# Designing a minibinder for translation initiation factor IF-3

The target is bacterial translation initiation factor IF-3.

Target sequence: MVPEKRERINEQIRFPQIRVISDTGEQLGVMTPDEANSIARSRGLDLVEVAPEARPPVCKILDYGKMRYENSKRAKPKTQTEIKTITLRPKTGEHDLQTKLKNARKFIAKGSKVKFQVRLRGRERARPDMWAAQLADILKRLEDVAVVTQAPQPEGRVISAMVEPIKS

Starting binder: GGYFEEGFSEEDAREAFQVVIDTARENQDFFGENDLWAPYADILLKARFIRNSDYLSEKDYDIAQDLLNEIYRIKEAQ

Computed backbone of the complex, before any changes:
């Protein structure tokens, strides 16, 4: 798996018009890269392209060096989320599926809600109804410990569902 | 805590951030129509930056879940 290229910054941003968000979250509006870079430079900051696919592309003013530094220091999260997400592929092998269901059961036993996502790629996206039905069948294996609170349904490139622990 | 690495590999964490990115992009019209470009930018920045990091851990998977939940919370609030 190859991640996308690094984000464009400063003078690398060449689209004629861009939408600019300030370092404090203020919307500065649509402008040229030259105007945006001038603002960023005047604040001692950088201009970073955050949504290149948007039209106009969305950019944010921020301290890029600080952001990279903080990212390299990411502390372990101390919080425990109430919702755990388990990701599957359409043709997840039985052994892999058993492992994922074992983890789901452990989360459910601890009181967590569990969201299942079947990630679709390429031709698989043509038949979301078929993969929703398959996820529904998989979820029946958990009916002894959980109730489906969100039936399998498309959410972009995934089919998702939610289960919660059965009340005693 | 952390359970066996098999269910929460580094690859799974990267996929979780890809789900955040895809979900935000698929809802771009919603964010634009409601003038929510600031939170849109913040979500995409964080998700893309962490997904592209050299190392991801099980805890990064939780960060991706929080971002995804934030998208849904924003949609529900409108």
């Amino acid at each position: 798996m190859v991640p996308e290229k690094r984000e464009r910054i400063n003078e690398q941003i060449r689209f004629p018009q861009i939408r600019v968000i300030s370092d404090t979250g203020e919307q500065l509006g649509v402008m040229t890269p030259d105007e945006a870079n001038s603002i960023a430079r005047s604040r001692g900051l950088d201009l970073v392209e955050v949504a290149p696919e948007a039209r106009p592309p969305v950019c944010k003013i921020l301290d890029y060096g600080k952001m990279r530094y903080e990212n390299s220091k990411r502390a372990k999260p101390k919080t425990q989320t109430e919702i755990k997400t388990i990701t599957l592929r359409p043709k997840t092998g039985e052994h892999d599926l058993q492992t994922k269901l074992k983890n789901a059961r452990k989360f459910i036993a601890k009181g967590s809600k569990v969201k299942f996502q079947v990630r679709l790629r390429g031709r698989e996206r043509a038949r979301p109804d078929m993969w929703a039905a398959q996820l529904a069948d998989i979820l029946k294996r958990l009916e002894d410990v959980a109730v489906v609170t969100q039936a399998p349904q498309p959410e972009g490139r995934v089919i998702s569902a939610m289960v919660e622990p059965i009340k005693s | 805590g952390g359970y066996f690495e098999e269910g929460f590999s580094e690859e799974d964490a990267r996929e979780a951030f890809q789900v955040v990115i895809d979900t935000a992009r698929e809802n771009q019209d919603f964010f634009g129509e409601n003038d929510l470009w600031a939170p849109y930018a913040d979500i995409l920045l964080k998700a893309r930056f962490i997904r592209n990091s050299d190392y991801l851990s099980e805890k990064d998977y939780d960060i991706a879940q929080d971002l995804l939940n934030e998208i849904y919370r924003i949609k529900e609030a409108q």

Every structure and binding outcome here is a computed prediction rather than a measurement.

1. Does the binder variant with L45I, I50Q and Q65M outperform the starting design at binding? No, it is predicted to underperform. In the starting binder's second helix, L45 rests against target V50, L62 and M67, and I50 against target R74; in the third, Q65 meets target T85. The variant cannot be placed reliably on the target, so its contacts offer no explanation. The starting design remains the running best.

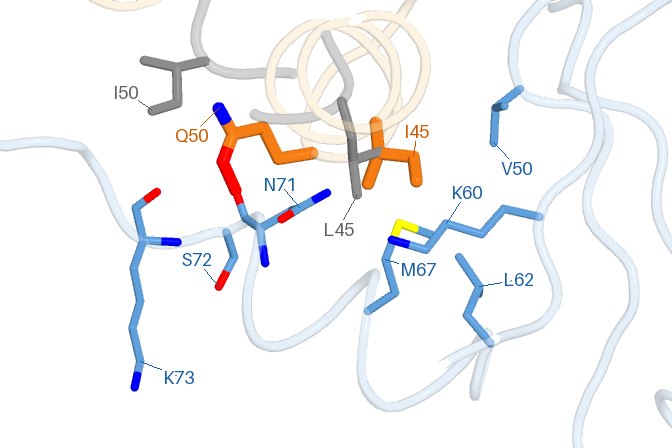
L45I and I50Q near target V50, L62, M67 and N71, with old side chains gray, new ones orange and target residues blue. The close-ups each come from a single predicted structure, whose polar contacts are dashed; the text follows the consensus of the predictions, so the two can differ.

2. How does L45Y compare with the running best in affinity? Its predicted affinity falls short. Tyrosine reaches the same target V50, L62 and M67 as leucine, but the binder shifts. Its A41 gains contact with target I21, while Y40 leaves target A51 and D42 loses its salt bridge to target K60. This hydrophobic patch may accept the larger ring only at the expense of nearby interactions.

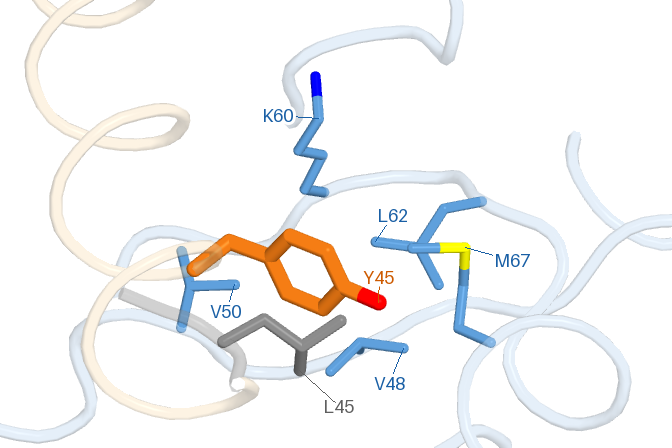
L45Y beside target V48, V50, K60, L62 and M67.

3. Does R48Q reduce how well the binder holds onto the target? No, the modeled hold becomes firmer. In the second helix, arginine pairs with target E4 and lies against target P52. Glutamine instead hydrogen bonds to the backbone of target V50, and binder Q28 gains a hydrogen bond to target E53. The shorter, neutral side chain may seat the helix better, and an exposed salt bridge is often cheap to give up. R48Q is carried forward.

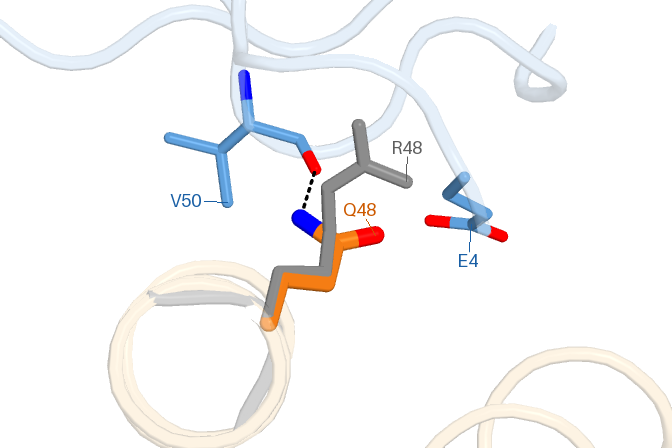
R48Q with target E4 and V50, the old binder laid onto the new pose.

4. Is the combination of A38H, L44H and L45F an upgrade for binding? No, it is a predicted downgrade. Along the second helix, H38 reaches target I21 and G25, which alanine only grazes, and bonds to the latter's backbone. H44 trades leucine's contact with target A51 for a hydrogen bond to the target V50 backbone, and F45 adds target E7 and V48 to leucine's partners. But the binder moves, losing the bond from Q48 to that same backbone and those from Q28 and Y40 to target E53. The new contacts may displace more useful ones, though no single change can be blamed.

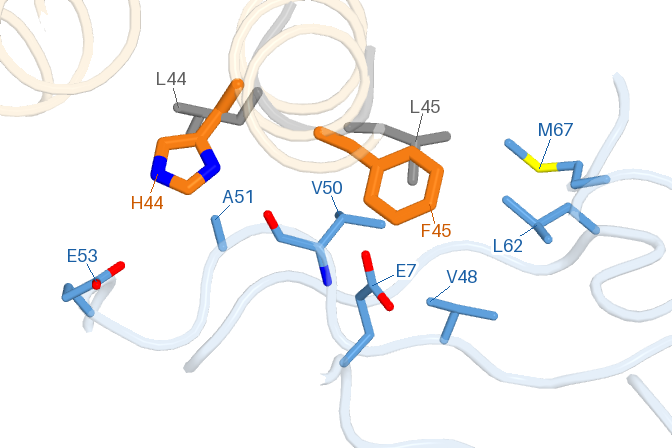
L45F and L44H near target V50, A51, L62 and M67, the old binder laid onto the new pose.

5. Do L45S, I50V and S53D compromise recognition of the target? Yes, predicted recognition suffers. Small, polar S45 only skims the patch that leucine covers, and binder V50 loses isoleucine's contact with target R74. In the following loop, D53 swaps serine's hydrogen bonds to target N71 and R74 for a salt bridge to target R68. The shifted binder gains other polar contacts but loses hydrogen bonds to target E53 and the bridge to target K60. Lost hydrophobic packing is a plausible cause, although it is not isolated.

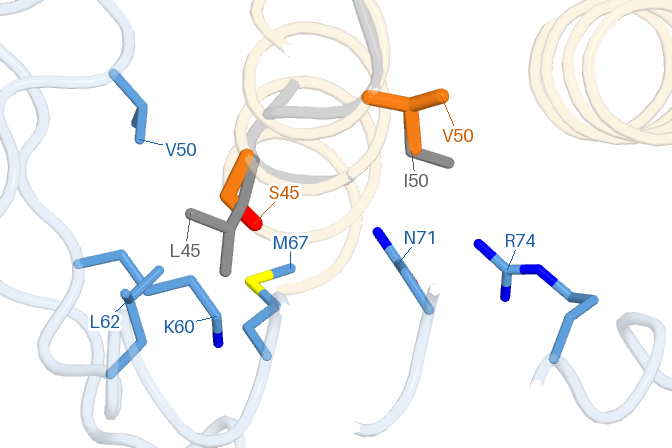
L45S and I50V near target V50, L62, M67 and R74, the old binder laid onto the new pose.

6. Does the G1W variant outperform the running best? No, they are predicted to perform alike. The pose shifts, but neither glycine nor tryptophan at the binder's N terminus makes lasting contact with the target. A large hydrophobic group presumably adds little without a surface to cover, and G1 stays.

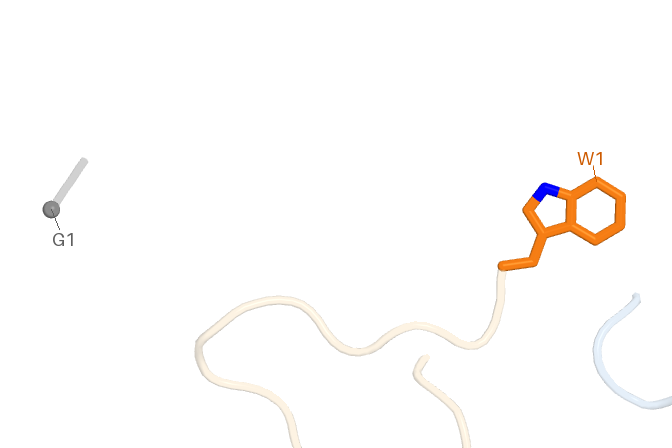
G1W, the old binder laid onto the new pose, with no target residue near enough to draw.

7. How does the variant with F17L, F49L and Y55D compare in affinity? It is predicted to outperform the running best. Binder position 17, in the first helix, has no stable target contact with either residue. In the second helix, F49 spreads over target E7, Y64, M67, R68 and N71, whereas L49 keeps only M67. Loop residue D55, like the tyrosine before it, just brushes target R74, though it brings a complementary charge. The binder resettles, bringing F8 onto target F107, A38 onto target G25 and K59 onto target R74, while L45 leaves target L62 and S53 loses its bond to target R74. The gain may come from this overall fit, and all three changes are carried forward.

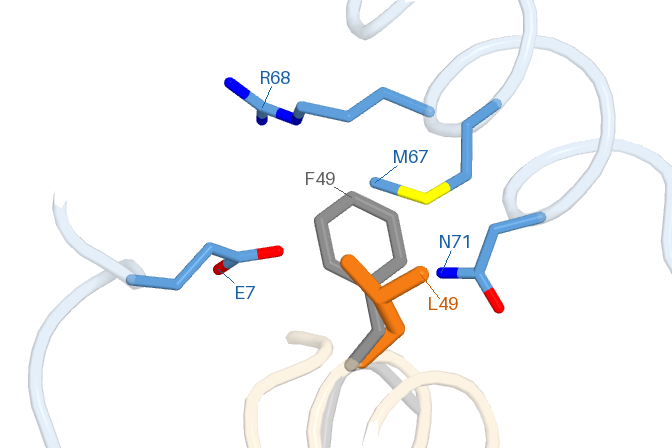
F49L with target E7, M67, R68 and N71, the old binder laid onto the new pose.

8. Does A41S loosen the binder's hold? No, the computed hold is essentially unaffected. Alanine in the second helix lies at the fringe of target I21, V50 and V58. Serine meets target K60, and binder L44 gains contact with target V50. Either small side chain seems to fit, and A41 stays.

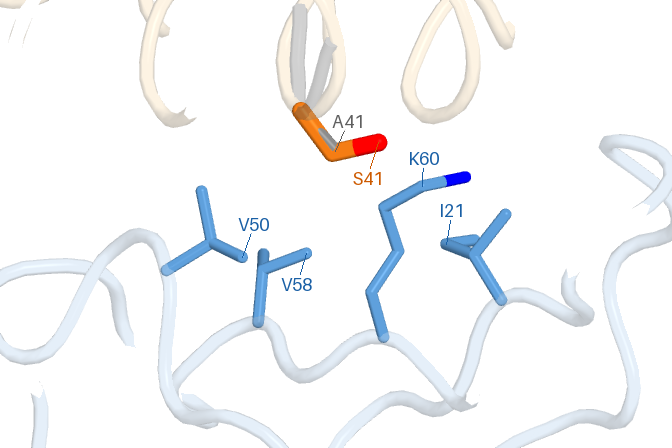
A41S among target I21, V50, V58 and K60.

9. Is Q48M an upgrade over the running best? No, it is predicted to be a sideways move. Methionine replaces glutamine's hydrogen bond to the target V50 backbone with packing against that residue. Read alongside trial 3, this suggests that replacing arginine with a shorter, uncharged side chain matters more than the hydrogen bond itself. Q48 is retained.

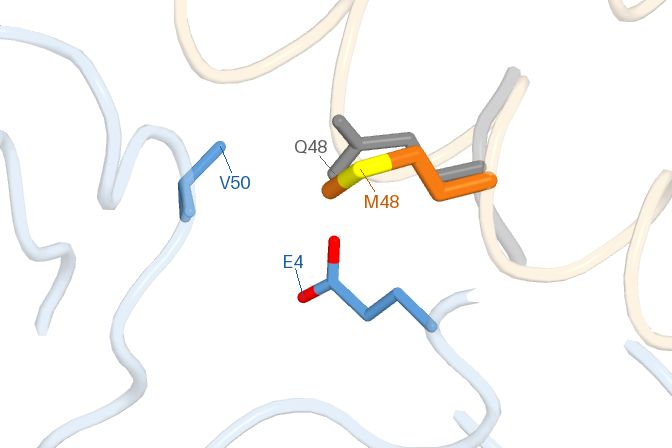
Q48M beside target E4 and V50.

10. Does R25E compromise recognition of the target? No, modeled recognition is about the same. Reversing this charge in the first helix removes a salt bridge to target E53, although the side chains still touch. Among other adjustments, binder Y40 loses its bond to target E53, Q28 bonds to the backbone of target A54, and D55 pairs with target R74. Gains may offset losses, and R25 stays.

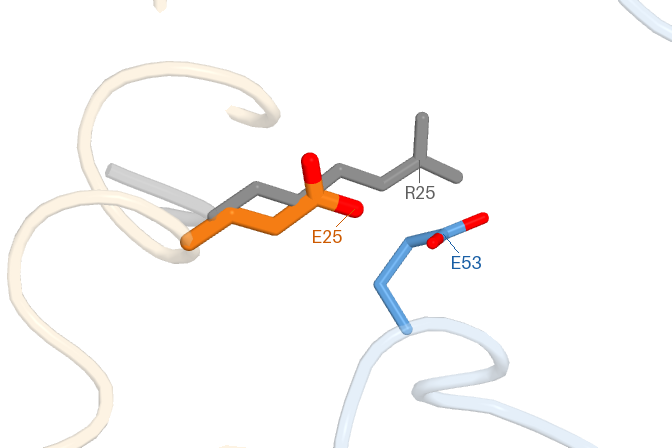
R25E next to target E53.

11. Does the F8L variant outperform the running best at binding? No, the predictions have them performing alike. From the binder's opening loop, both side chains lie against target N103 and F107, so a hydrophobic group seems sufficient without an aromatic ring. Binder D55 again pairs with target R74. F8 is retained.

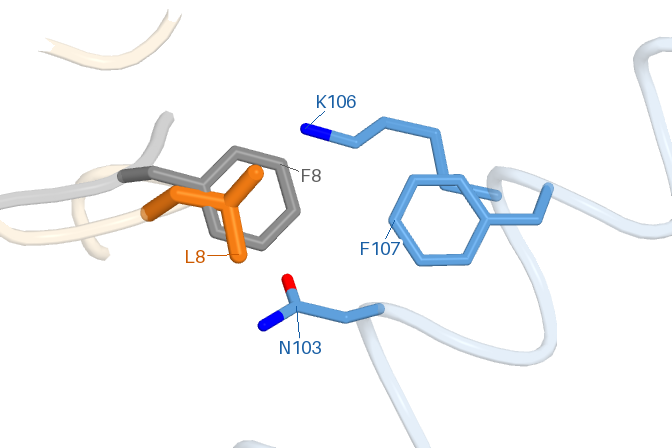
F8L with target N103, K106 and F107.

12. How does F4A compare with the running best in affinity? Its expected affinity is a close match. Phenylalanine in the opening loop only grazes target K102, and alanine has no persistent partner. The ring apparently contributes little to the interface, but removing it brings no advantage, so F4 stays.

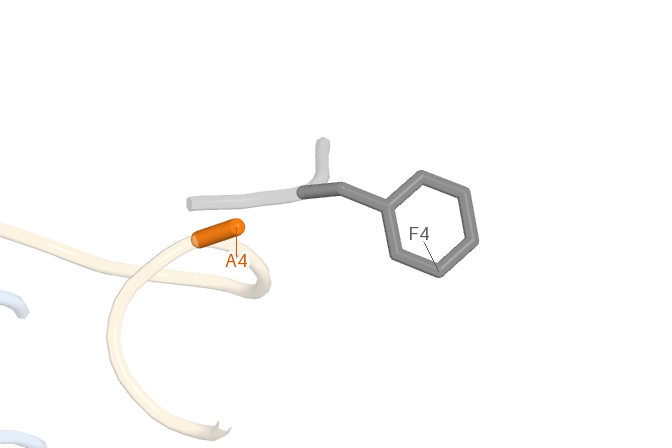
F4A, the old binder laid onto the new pose, with no target residue within drawing range.

13. Do E15Y, W37Q and L45V reduce how well the binder holds on? Yes, the predicted hold is greatly reduced. In the first helix, Y15 gives up glutamate's salt bridge to target K100. In the second, W37 lies across target R19, Q27 and V58, whereas glutamine meets target I21 and Q27. V45 still touches target V50 and M67 and adds target L62. Binder D35 and Y40 also lose hydrogen bonds to target Q27 and E53, respectively, and gains elsewhere do not compensate. Losing the broad tryptophan ring, the charge pair or leucine's shape could each matter; this trial cannot separate them.

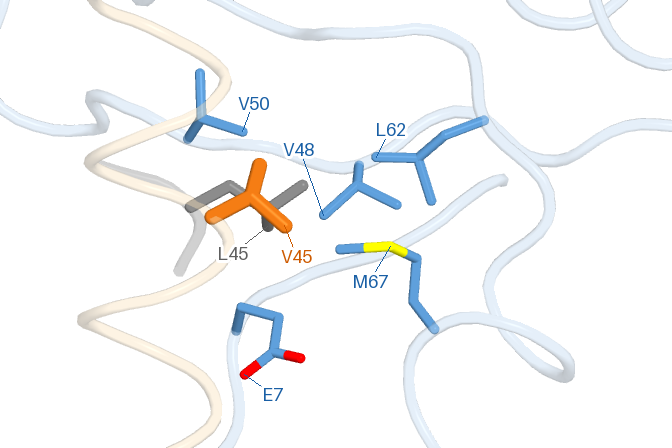
L45V among target E7, V48, V50, L62 and M67.

14. Is N52K an upgrade for binding? No, the prediction is a sideways move. At the end of the second helix, asparagine and lysine both hydrogen bond to the backbone of target K5, so the added charge seems to offer little. The bridge from binder D55 to target R74 appears here too. N52 stays.

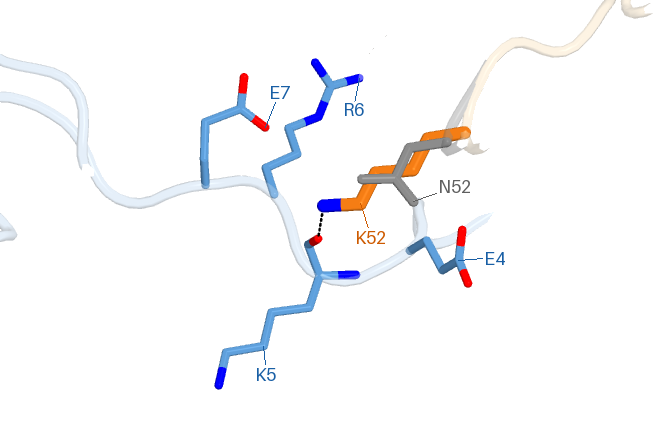
N52K beside target E4, K5, R6 and E7.

15. Does Y72R compromise recognition of the target? No, predicted recognition improves. Tyrosine in the third helix hydrogen bonds to target Q117, while arginine makes only glancing contact with target I83. Binder D55 gains its bridge to target R74, but that also happens in several variants that do not improve. The contacts therefore leave this result unexplained. Y72R is carried forward.

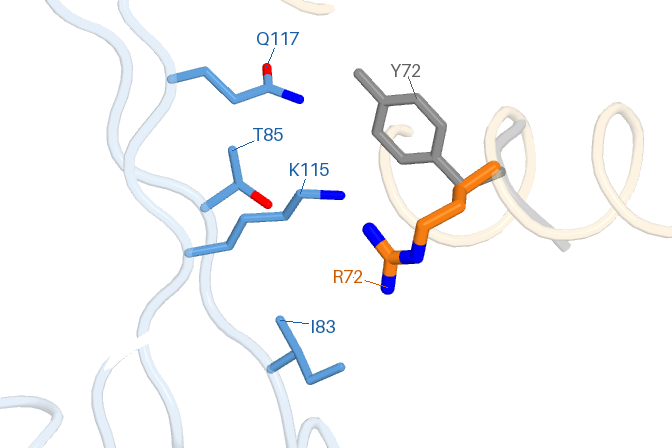
Y72R with target I83, T85, K115 and Q117.

16. Does the N52D variant outperform the running best? No, their computed binding is alike. Binder N52 now only brushes target K5, and aspartate puts a negative charge near target E7. Meanwhile, binder Y61 gains a hydrogen bond to the backbone of target T85. Any repulsion appears mild or offset, and N52 is retained.

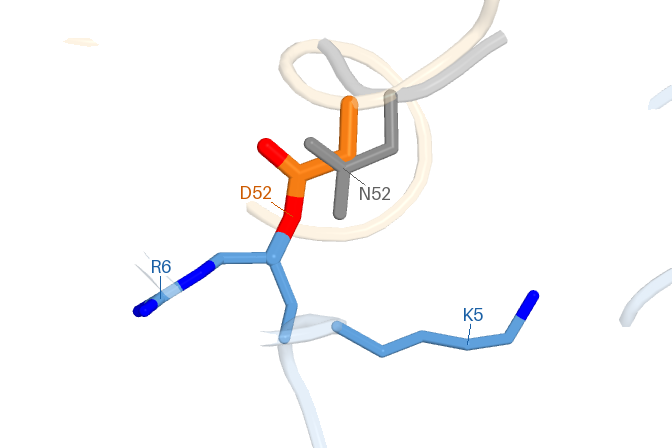
N52D beside target K5 and R6.

The best design overall comes from trial 15 and carries F17L, R48Q, F49L, Y55D and Y72R. It is predicted to bind far better than the starting design, with a confidently modeled interface.

Final binder: GGYFEEGFSEEDAREALQVVIDTARENQDFFGENDLWAPYADILLKAQLIRNSDDLSEKDYDIAQDLLNEIRRIKEAQ

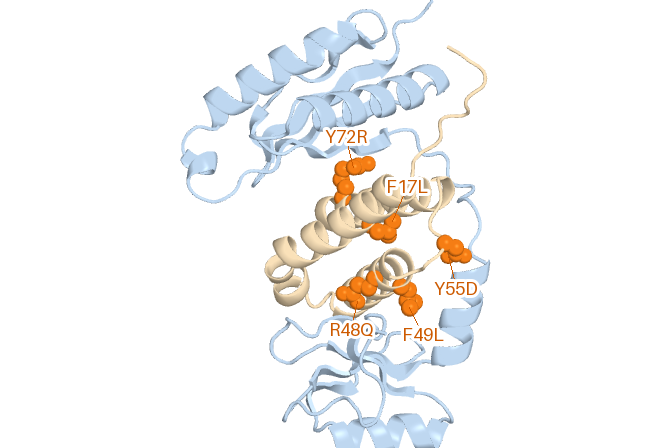
The whole final complex, with the target pale blue, the binder pale orange and side chains that differ from the start as orange spheres.

The predictions favor a binder whose second helix lays hydrophobic side chains along the target: W37 on target R19, Q27 and V58, L44 on target A51, L45 on target V50 and M67, and L49 on target M67. Binder position 48 does well with uncharged glutamine or methionine, and position 8 with phenylalanine or leucine against target F107. Around these, acidic binder residues meet basic partners: E6 with target K102 and K106, E15 with target K100, E26 with target R119, D42 with target K60, and D55 and D60 with target R74. In the third helix, Q65 and N69 bond to the backbone of target T85 and I83, and arginine is favored over tyrosine at position 72.

The predictions argue most consistently against replacing binder L45: every variant that does so fares worse, although only tyrosine is tested alone. They also disfavor arginine at binder position 48 and suggest caution about removing W37 or E15. Extra bulk brings no predicted benefit at the N terminus, and along the second helix it may cost more contacts of value than it adds.